# Redesigning a nanobody against UPF0250 protein S7S_13685

The target is UPF0250 protein S7S_13685 from Alcanivoracaceae.

Target sequence: MTINEHLWEFPHAMTLKVMGATDSPIHDVVVAVLTEHAPEFDPDSDVHVTPSSKGNFVSVNAKVVMQHREQVEAIYAALNASPHVKVVF

Starting nanobody, numbered sequentially rather than by an antibody scheme: QVQLVESGGGLVQAGGSLRLSCAASRYTLSDYTAAWFRRAPGKEREFVAAITRDGDFTYYADSVKGRFTISRDHAKNTVSLQMNSLRPEDTAVYYCAIVRGGFISPRPGYYSYWGQGTRVTVSA

The two are predicted to dock like this:
Amino acid sequence: MTINEHLWEFPHAMTLKVMGATDSPIHDVVVAVLTEHAPEFDPDSDVHVTPSSKGNFVSVNAKVVMQHREQVEAIYAALNASPHVKVVF
Amino acid sequence: QVQLVESGGGLVQAGGSLRLSCAASRYTLSDYTAAWFRRAPGKEREFVAAITRDGDFTYYADSVKGRFTISRDHAKNTVSLQMNSLRPEDTAVYYCAIVRGGFISPRPGYYSYWGQGTRVTVSA
Repeated sequence: MTINEHLWEFPHAMTLKVMGATDSPIHDVVVAVLTEHAPEFDPDSDVHVTPSSKGNFVSVNAKVVMQHREQVEAIYAALNASPHVKVVF
Repeated sequence: QVQLVESGGGLVQAGGSLRLSCAASRYTLSDYTAAWFRRAPGKEREFVAAITRDGDFTYYADSVKGRFTISRDHAKNTVSLQMNSLRPEDTAVYYCAIVRGGFISPRPGYYSYWGQGTRVTVSA
């Protein structure tokens, strides 16, 4: 998949927020994706999980610095391969 | 060349309704997650609503939740936005955007193709 490069500036430090169902493996999905595609990502310090107020969804919040377009596209492609990923902020 | 064409905009009084439509000339929209964004004069693009390519999940900005409904019609190759209980602050140019992805995002940079927009004006 291809992102709109004109709307991004690199390097881009961000919190990647990924939402999925509370009982899904969404935390493990996000950790696996970022461990593979973001070399400086540390799952012990860079990620935390926030439940929704109703408890139906959780958000995995991961700090990441995006270095270039191809990395963002690889991360989005890997997230798109999971049926557990519902919203990526 | 890909073109998304929005239609259905216009002038409406507060409390009224409009239905926007988005059609594509060269793509089957059923392969794409679709979203509506809007831009009021002097403001940045704002996420409104999105629907997954299968139509099984929708997501709305808080400001429109309960008033707007996004839907898709694979037979007509369209995505629509039903806007009810319109307010003057809904005045904006509304844009359709699509991406070949399975998840929804409120980030404009996620979407690959954009329409030119249709103007909605809500008078007091």

All structures and binding effects described here are computed, and none has been measured.

1. Ser112Arg, in the binder's CDR3, is a probable wash for predicted binding. The serine hydrogen-bonds to the backbone of target Thr2, whereas arginine finds no steady partner. Binder Phe57 picks up target Met19, which may offset the loss. The starting design remains the incumbent.

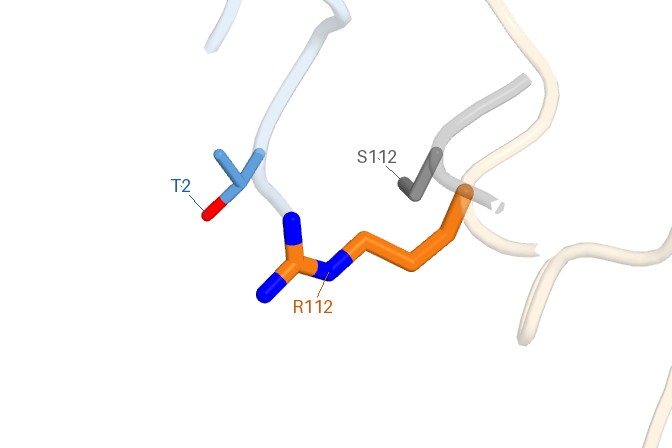
Ser112Arg beside target Thr2, with the old side chain in gray, the new one in orange and the target in blue. In every panel, a dashed line is a polar contact in that particular model; some don't hold up in repeat predictions, and the text doesn't count them.

2. Predicted binding with Gly109Trp, also in CDR3, improves. Glycine's backbone hydrogen bond to target Asn4 goes, as does the bond from binder Ser112 to target Thr2, but the indole settles against target Trp8 and the helical residues Val72 and Tyr76. Covering that hydrophobic surface probably outweighs the lost bonds. This candidate becomes the incumbent.

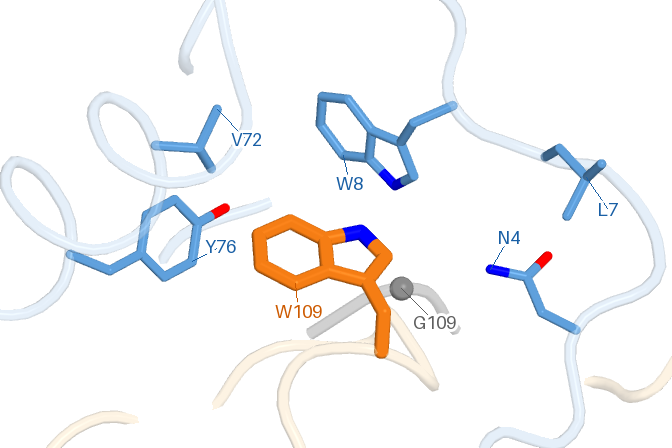
Gly109Trp with target Asn4, Leu7, Trp8, Val72 and Tyr76.

3. For binding to the target, Tyr110His in CDR3 is predicted to be detrimental. The tyrosine only grazes target Tyr76 and Asn80. Histidine lies against target Met1 instead, and binder Phe103 loses its contact with target Tyr76, so the tyrosine may help seat the loop on the helix.

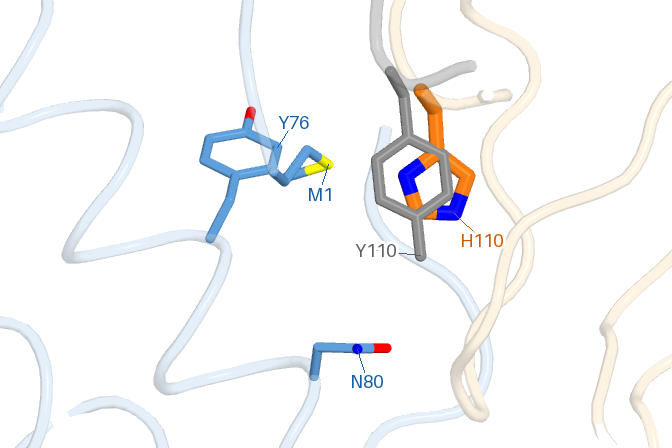
Tyr110His with target Met1, Tyr76 and Asn80.

4. With Phe57Gly in CDR2, modelled affinity worsens sharply. The binder's phenyl ring rests against target Met19, Phe57, Lys86 and Val87, all on strands. Glycine keeps none of these contacts, and the nanobody shifts on the target, which suggests that the ring is an anchor.

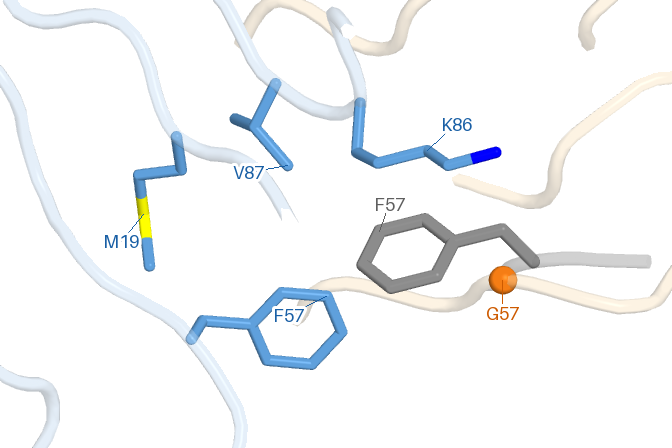
Binder Phe57Gly with target Met19, Phe57, Lys86 and Val87.

5. Tyr110Val within CDR3 is predicted to disfavor binding. Valine still brushes target Tyr76 but gives up the tyrosine's light touch on target Asn80. So small a change in contacts does not really explain the decline.

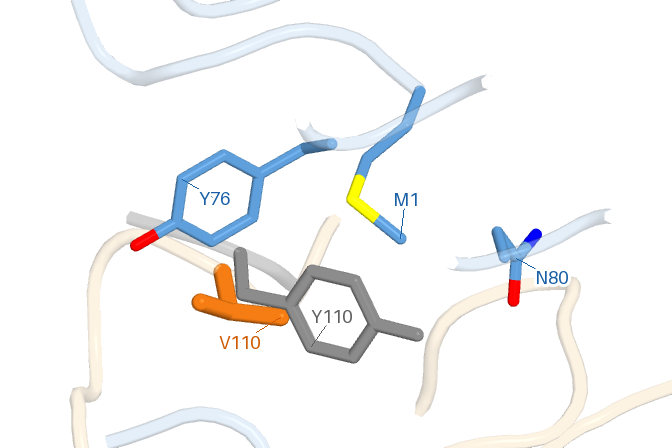
Tyr110Val with target Met1, Tyr76 and Asn80.

6. Arg107Ile in CDR3 is a probable impairment to modelled binding. Both side chains lean on target Phe89, so the contacts offer no clear cause. Phe89 ends the target chain, and a positive charge may suit its terminal carboxylate, but that is conjecture.

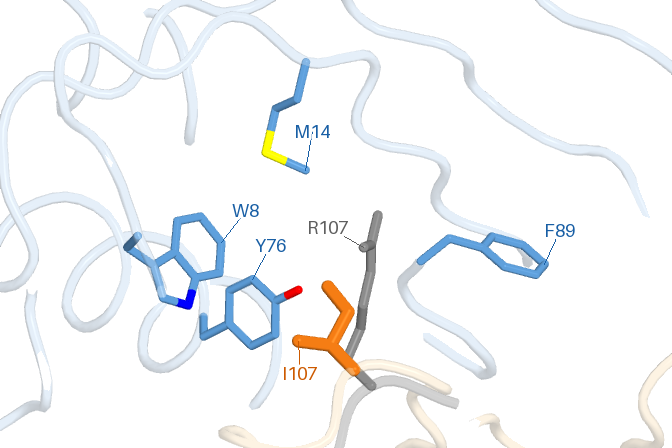
Arg107Ile with target Trp8, Met14, Tyr76 and Phe89.

7. Computed binding with Thr33Asn, in CDR1, worsens. Neither residue keeps steady contact with the target. Elsewhere, binder Tyr59 loses target Val87 while binder Tyr110 gains target Met1, so the effect is presumably indirect, perhaps through the way neighboring loops sit.

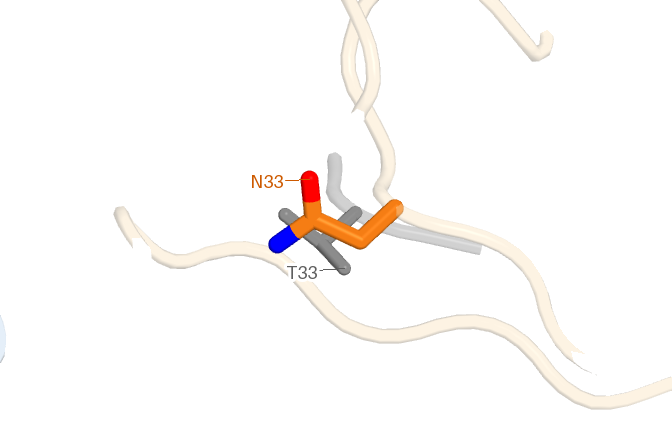
Thr33Asn, with no target residue near enough to be drawn.

8. Phe57Asp in CDR2 is predicted to be strongly detrimental. The ring's packing against target Met19, Phe57, Lys86 and Val87 dwindles to a glancing contact with the lysine. A carboxylate could in principle pair with that residue, but no salt bridge appears. As with glycine, the likely cost is leaving a largely nonpolar patch uncovered.

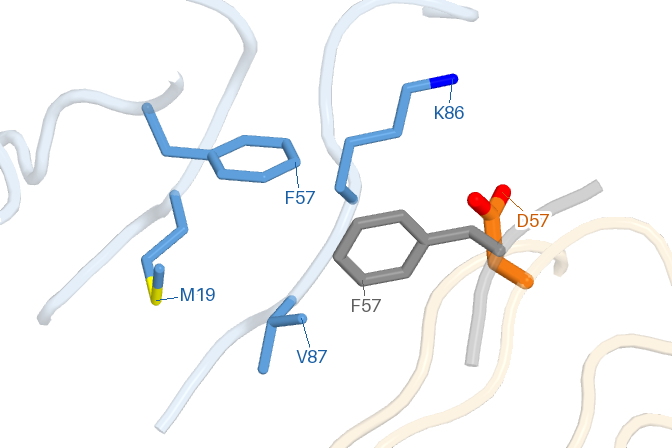
Binder Phe57Asp with target Met19, Phe57, Lys86 and Val87.

9. With Tyr59Thr in CDR2, expected affinity falls steeply. Tyrosine lies across target Met19, Val87 and Phe89, while threonine makes no lasting contact. Putting a small polar side chain beside this greasy surface may be the trouble, though the replacement does not separate size from polarity.

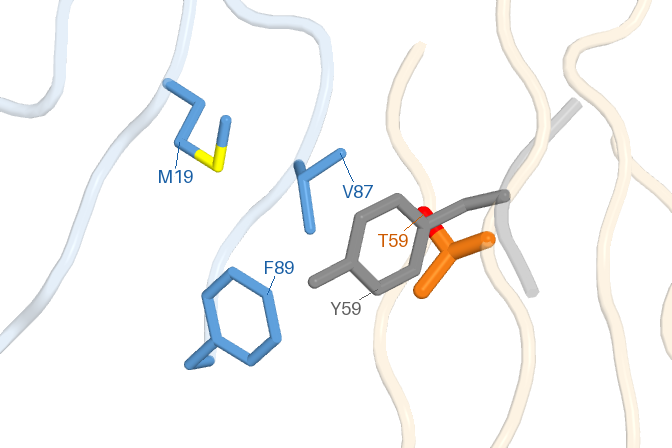
Tyr59Thr with target Met19, Val87 and Phe89.

10. Phe103Val within CDR3 favors binding in the prediction. Phenylalanine spreads over target Tyr76, Leu79, Asn80, Val85, Lys86 and Val88. Valine sits more compactly against target Asn80, Val85, Val87 and Val88, and both it and binder Arg100 gain backbone hydrogen bonds to that asparagine. Binder Tyr110 also reaches target Met1. Valine may let the main chain approach the helix more favorably. This candidate, carrying Trp109 and Val103, is the new incumbent.

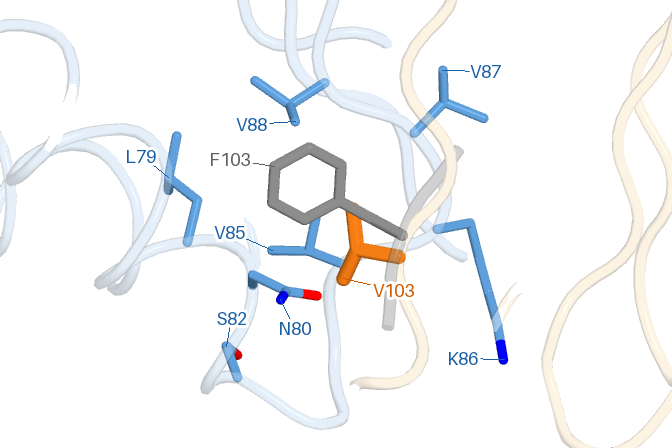
Phe103Val with target Leu79, Asn80, Ser82, Val85, Lys86, Val87 and Val88.

11. Val103Tyr probably impairs binding, according to the prediction. The ring reaches target Leu79 and Lys86, much as phenylalanine does, but the backbone bonds from binder positions 100 and 103 to target Asn80 disappear. Binder Phe57 also loses target Met19, and binder Trp109 loses target Val72. An aromatic ring here seems to gain its packing at the expense of the surrounding fit.

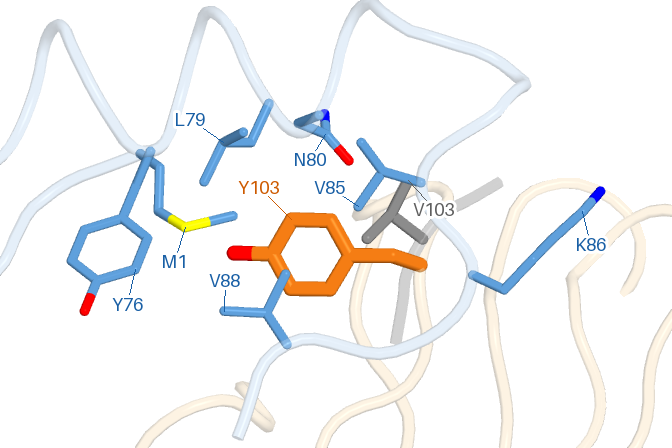
Val103Tyr with target Tyr76, Leu79, Asn80, Val85, Lys86 and Val88.

12. Predicted binding with Trp109Ile in CDR3 worsens greatly. In the incumbent, tryptophan contacts target Ile3, Trp8, Val72 and Tyr76, and its backbone pairs with that of target Thr2. Isoleucine touches only target Ile3 and Glu5, and CDR2 loses some packing too. Hydrophobicity alone appears insufficient, and bridging the target's N-terminal loop and helix probably takes the breadth of the indole.

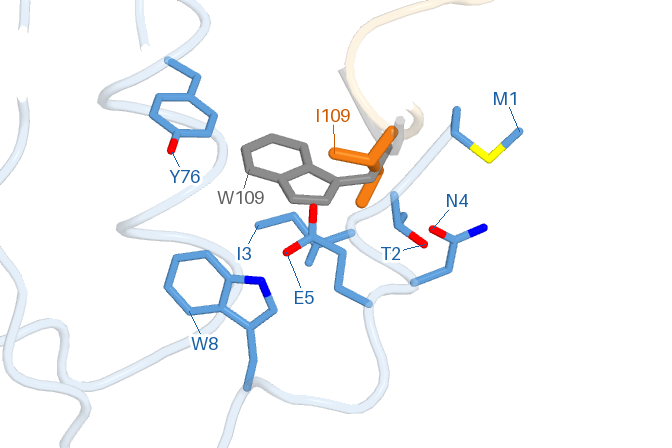
Trp109Ile with target Thr2, Ile3, Glu5, Trp8 and Tyr76.

13. For predicted binding, Asp56Glu in CDR2 is neutral. Aspartate forms a salt bridge with target Lys86, and the longer glutamate keeps the charge but holds no steady contact. The bridge seems to be worth little, as is common where water competes for surface charges. The incumbent keeps its aspartate.

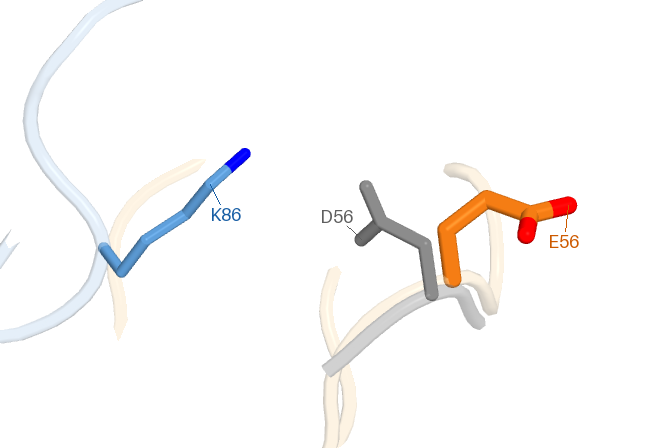
Asp56Glu with target Lys86.

14. With Asp56Met, computed affinity is maintained. This replacement removes the charge as well as the bridge to target Lys86, and methionine finds no packing in return. That strengthens the inference that the ion pair is dispensable, and the incumbent stands.

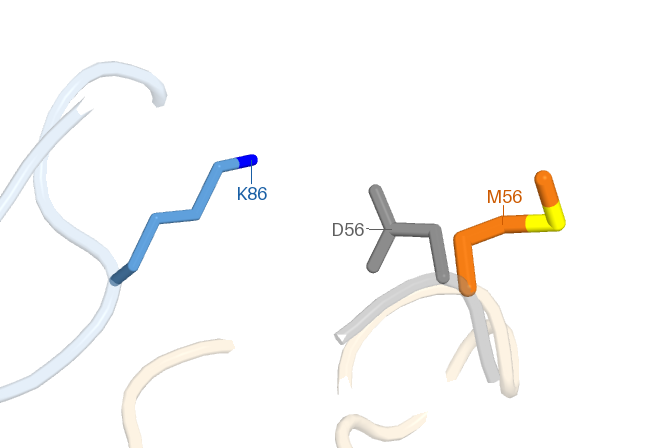
Asp56Met with target Lys86.

15. Gly102Val within CDR3 strongly disfavors modelled binding. Glycine only skims target Asn80, Val85 and Lys86. Valine makes a backbone hydrogen bond to target Asn80, while binder Asp56 loses its apparently dispensable salt bridge. These contacts do not account for so large a drop, and the loop may need a conformation that comes easily only to glycine.

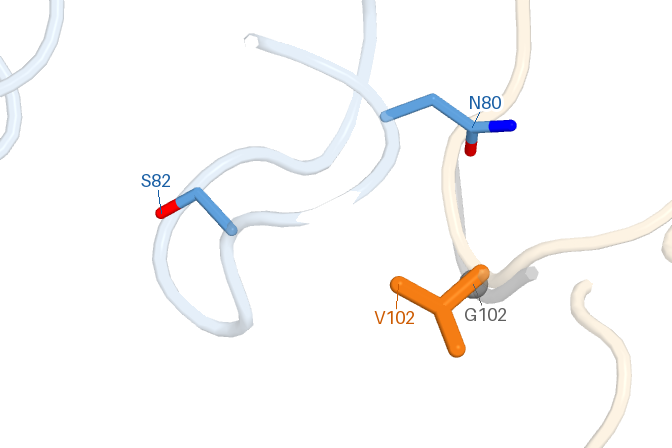
Gly102Val with target Asn80 and Ser82.

16. Val103Ile is a probable impairment, and the predicted loss is large. Isoleucine retains the backbone bond to target Asn80 and the packing against target Asn80, Val85 and Val88, but loses target Val87. Binder Arg100 and Tyr110 both give up their hydrogen bonds to the asparagine, and binder Asp56 loses its salt bridge. Since the bulkier tyrosine does less harm, shape probably matters more than volume here.

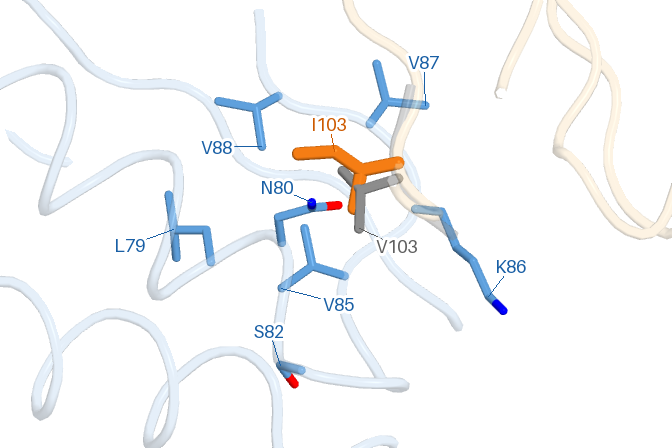
Val103Ile with target Leu79, Asn80, Val85, Lys86, Val87 and Val88.

17. Expected binding with Tyr110Asn worsens severely. In this incumbent the tyrosine lies against target Met1, Tyr76 and Asn80 and hydrogen-bonds to the last. Asparagine preserves that bond and the Tyr76 contact but loses the other packing. Binder Trp114 takes up target Met1, while CDR2 loses contacts with target Met19 and Lys86. The hydrogen bond alone does not seem to substitute for the whole phenol.

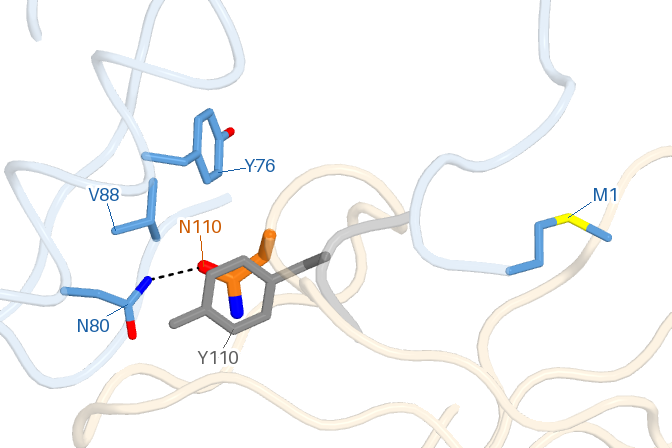
Tyr110Asn with target Met1, Tyr76, Asn80 and Val88.

18. Tyr59Val within CDR2 has a neutral influence on predicted binding. Tyrosine's packing against target Met19, Val87 and Phe89 shrinks to a light touch on Val87, and binder Phe57 loses target Met19. The contacts do not explain why this is tolerated when the similarly sized threonine is not. Valine's nonpolar character may help, but the two replacements are made in different incumbents. Tyrosine stays.

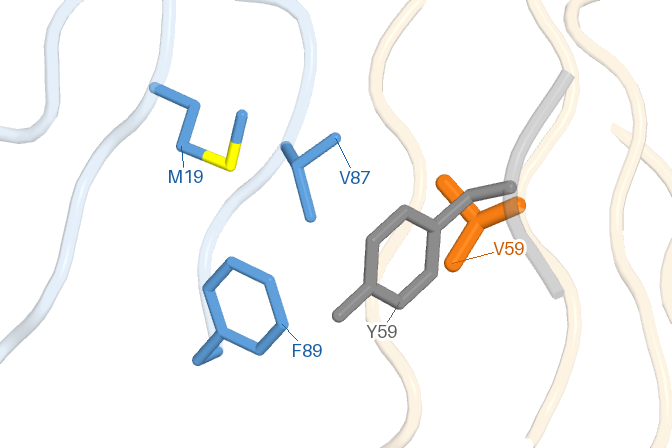
Tyr59Val with target Met19, Val87 and Phe89.

The best design overall is candidate 10, which carries Gly109Trp and Phe103Val. It is predicted to bind far better than the starting nanobody, and its interface is modelled with confidence.

Final sequence: QVQLVESGGGLVQAGGSLRLSCAASRYTLSDYTAAWFRRAPGKEREFVAAITRDGDFTYYADSVKGRFTISRDHAKNTVSLQMNSLRPEDTAVYYCAIVRGGVISPRPWYYSYWGQGTRVTVSA

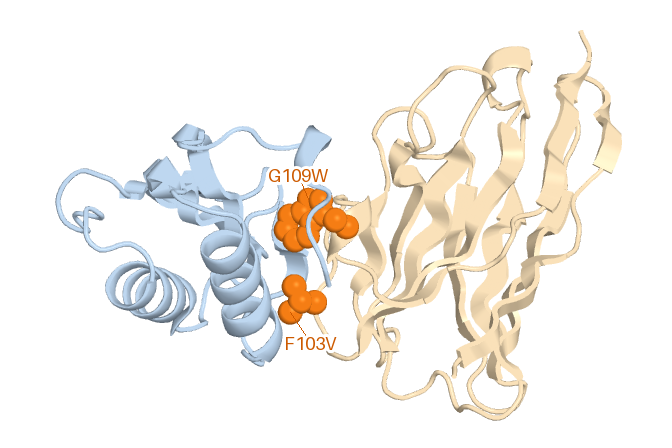
The whole final complex, with the target in pale blue, the binder in pale orange and the side chains from Phe103Val and Gly109Trp as orange spheres.

The predictions favor a binder whose CDR3 pairs with a target strand while gripping the adjacent helix. The backbone of binder Ile104 bonds to target Lys86 and Val88, with binder Ser105 and Pro106 in support, although no candidate tests those positions. Binder position 103 does best with valine, which goes with hydrogen bonds from binder residues 100, 103 and 110 to target Asn80. Position 109 favors tryptophan across target Ile3, Trp8, Val72 and Tyr76. Glycine at binder position 102, arginine at 107 and tyrosine at 110 each outperform the alternatives tried.

In CDR2, the predictions favor phenylalanine at 57 over the target's nonpolar strand surface, and tyrosine or, in the final background, valine at 59. The charge at 56 appears optional. On the binder they argue against glycine or aspartate at 57, threonine at 59, isoleucine or an aromatic ring at 103, valine at 102, isoleucine at 107, smaller side chains at 109 or 110, and asparagine at 33, even though that position makes no steady contact with the target.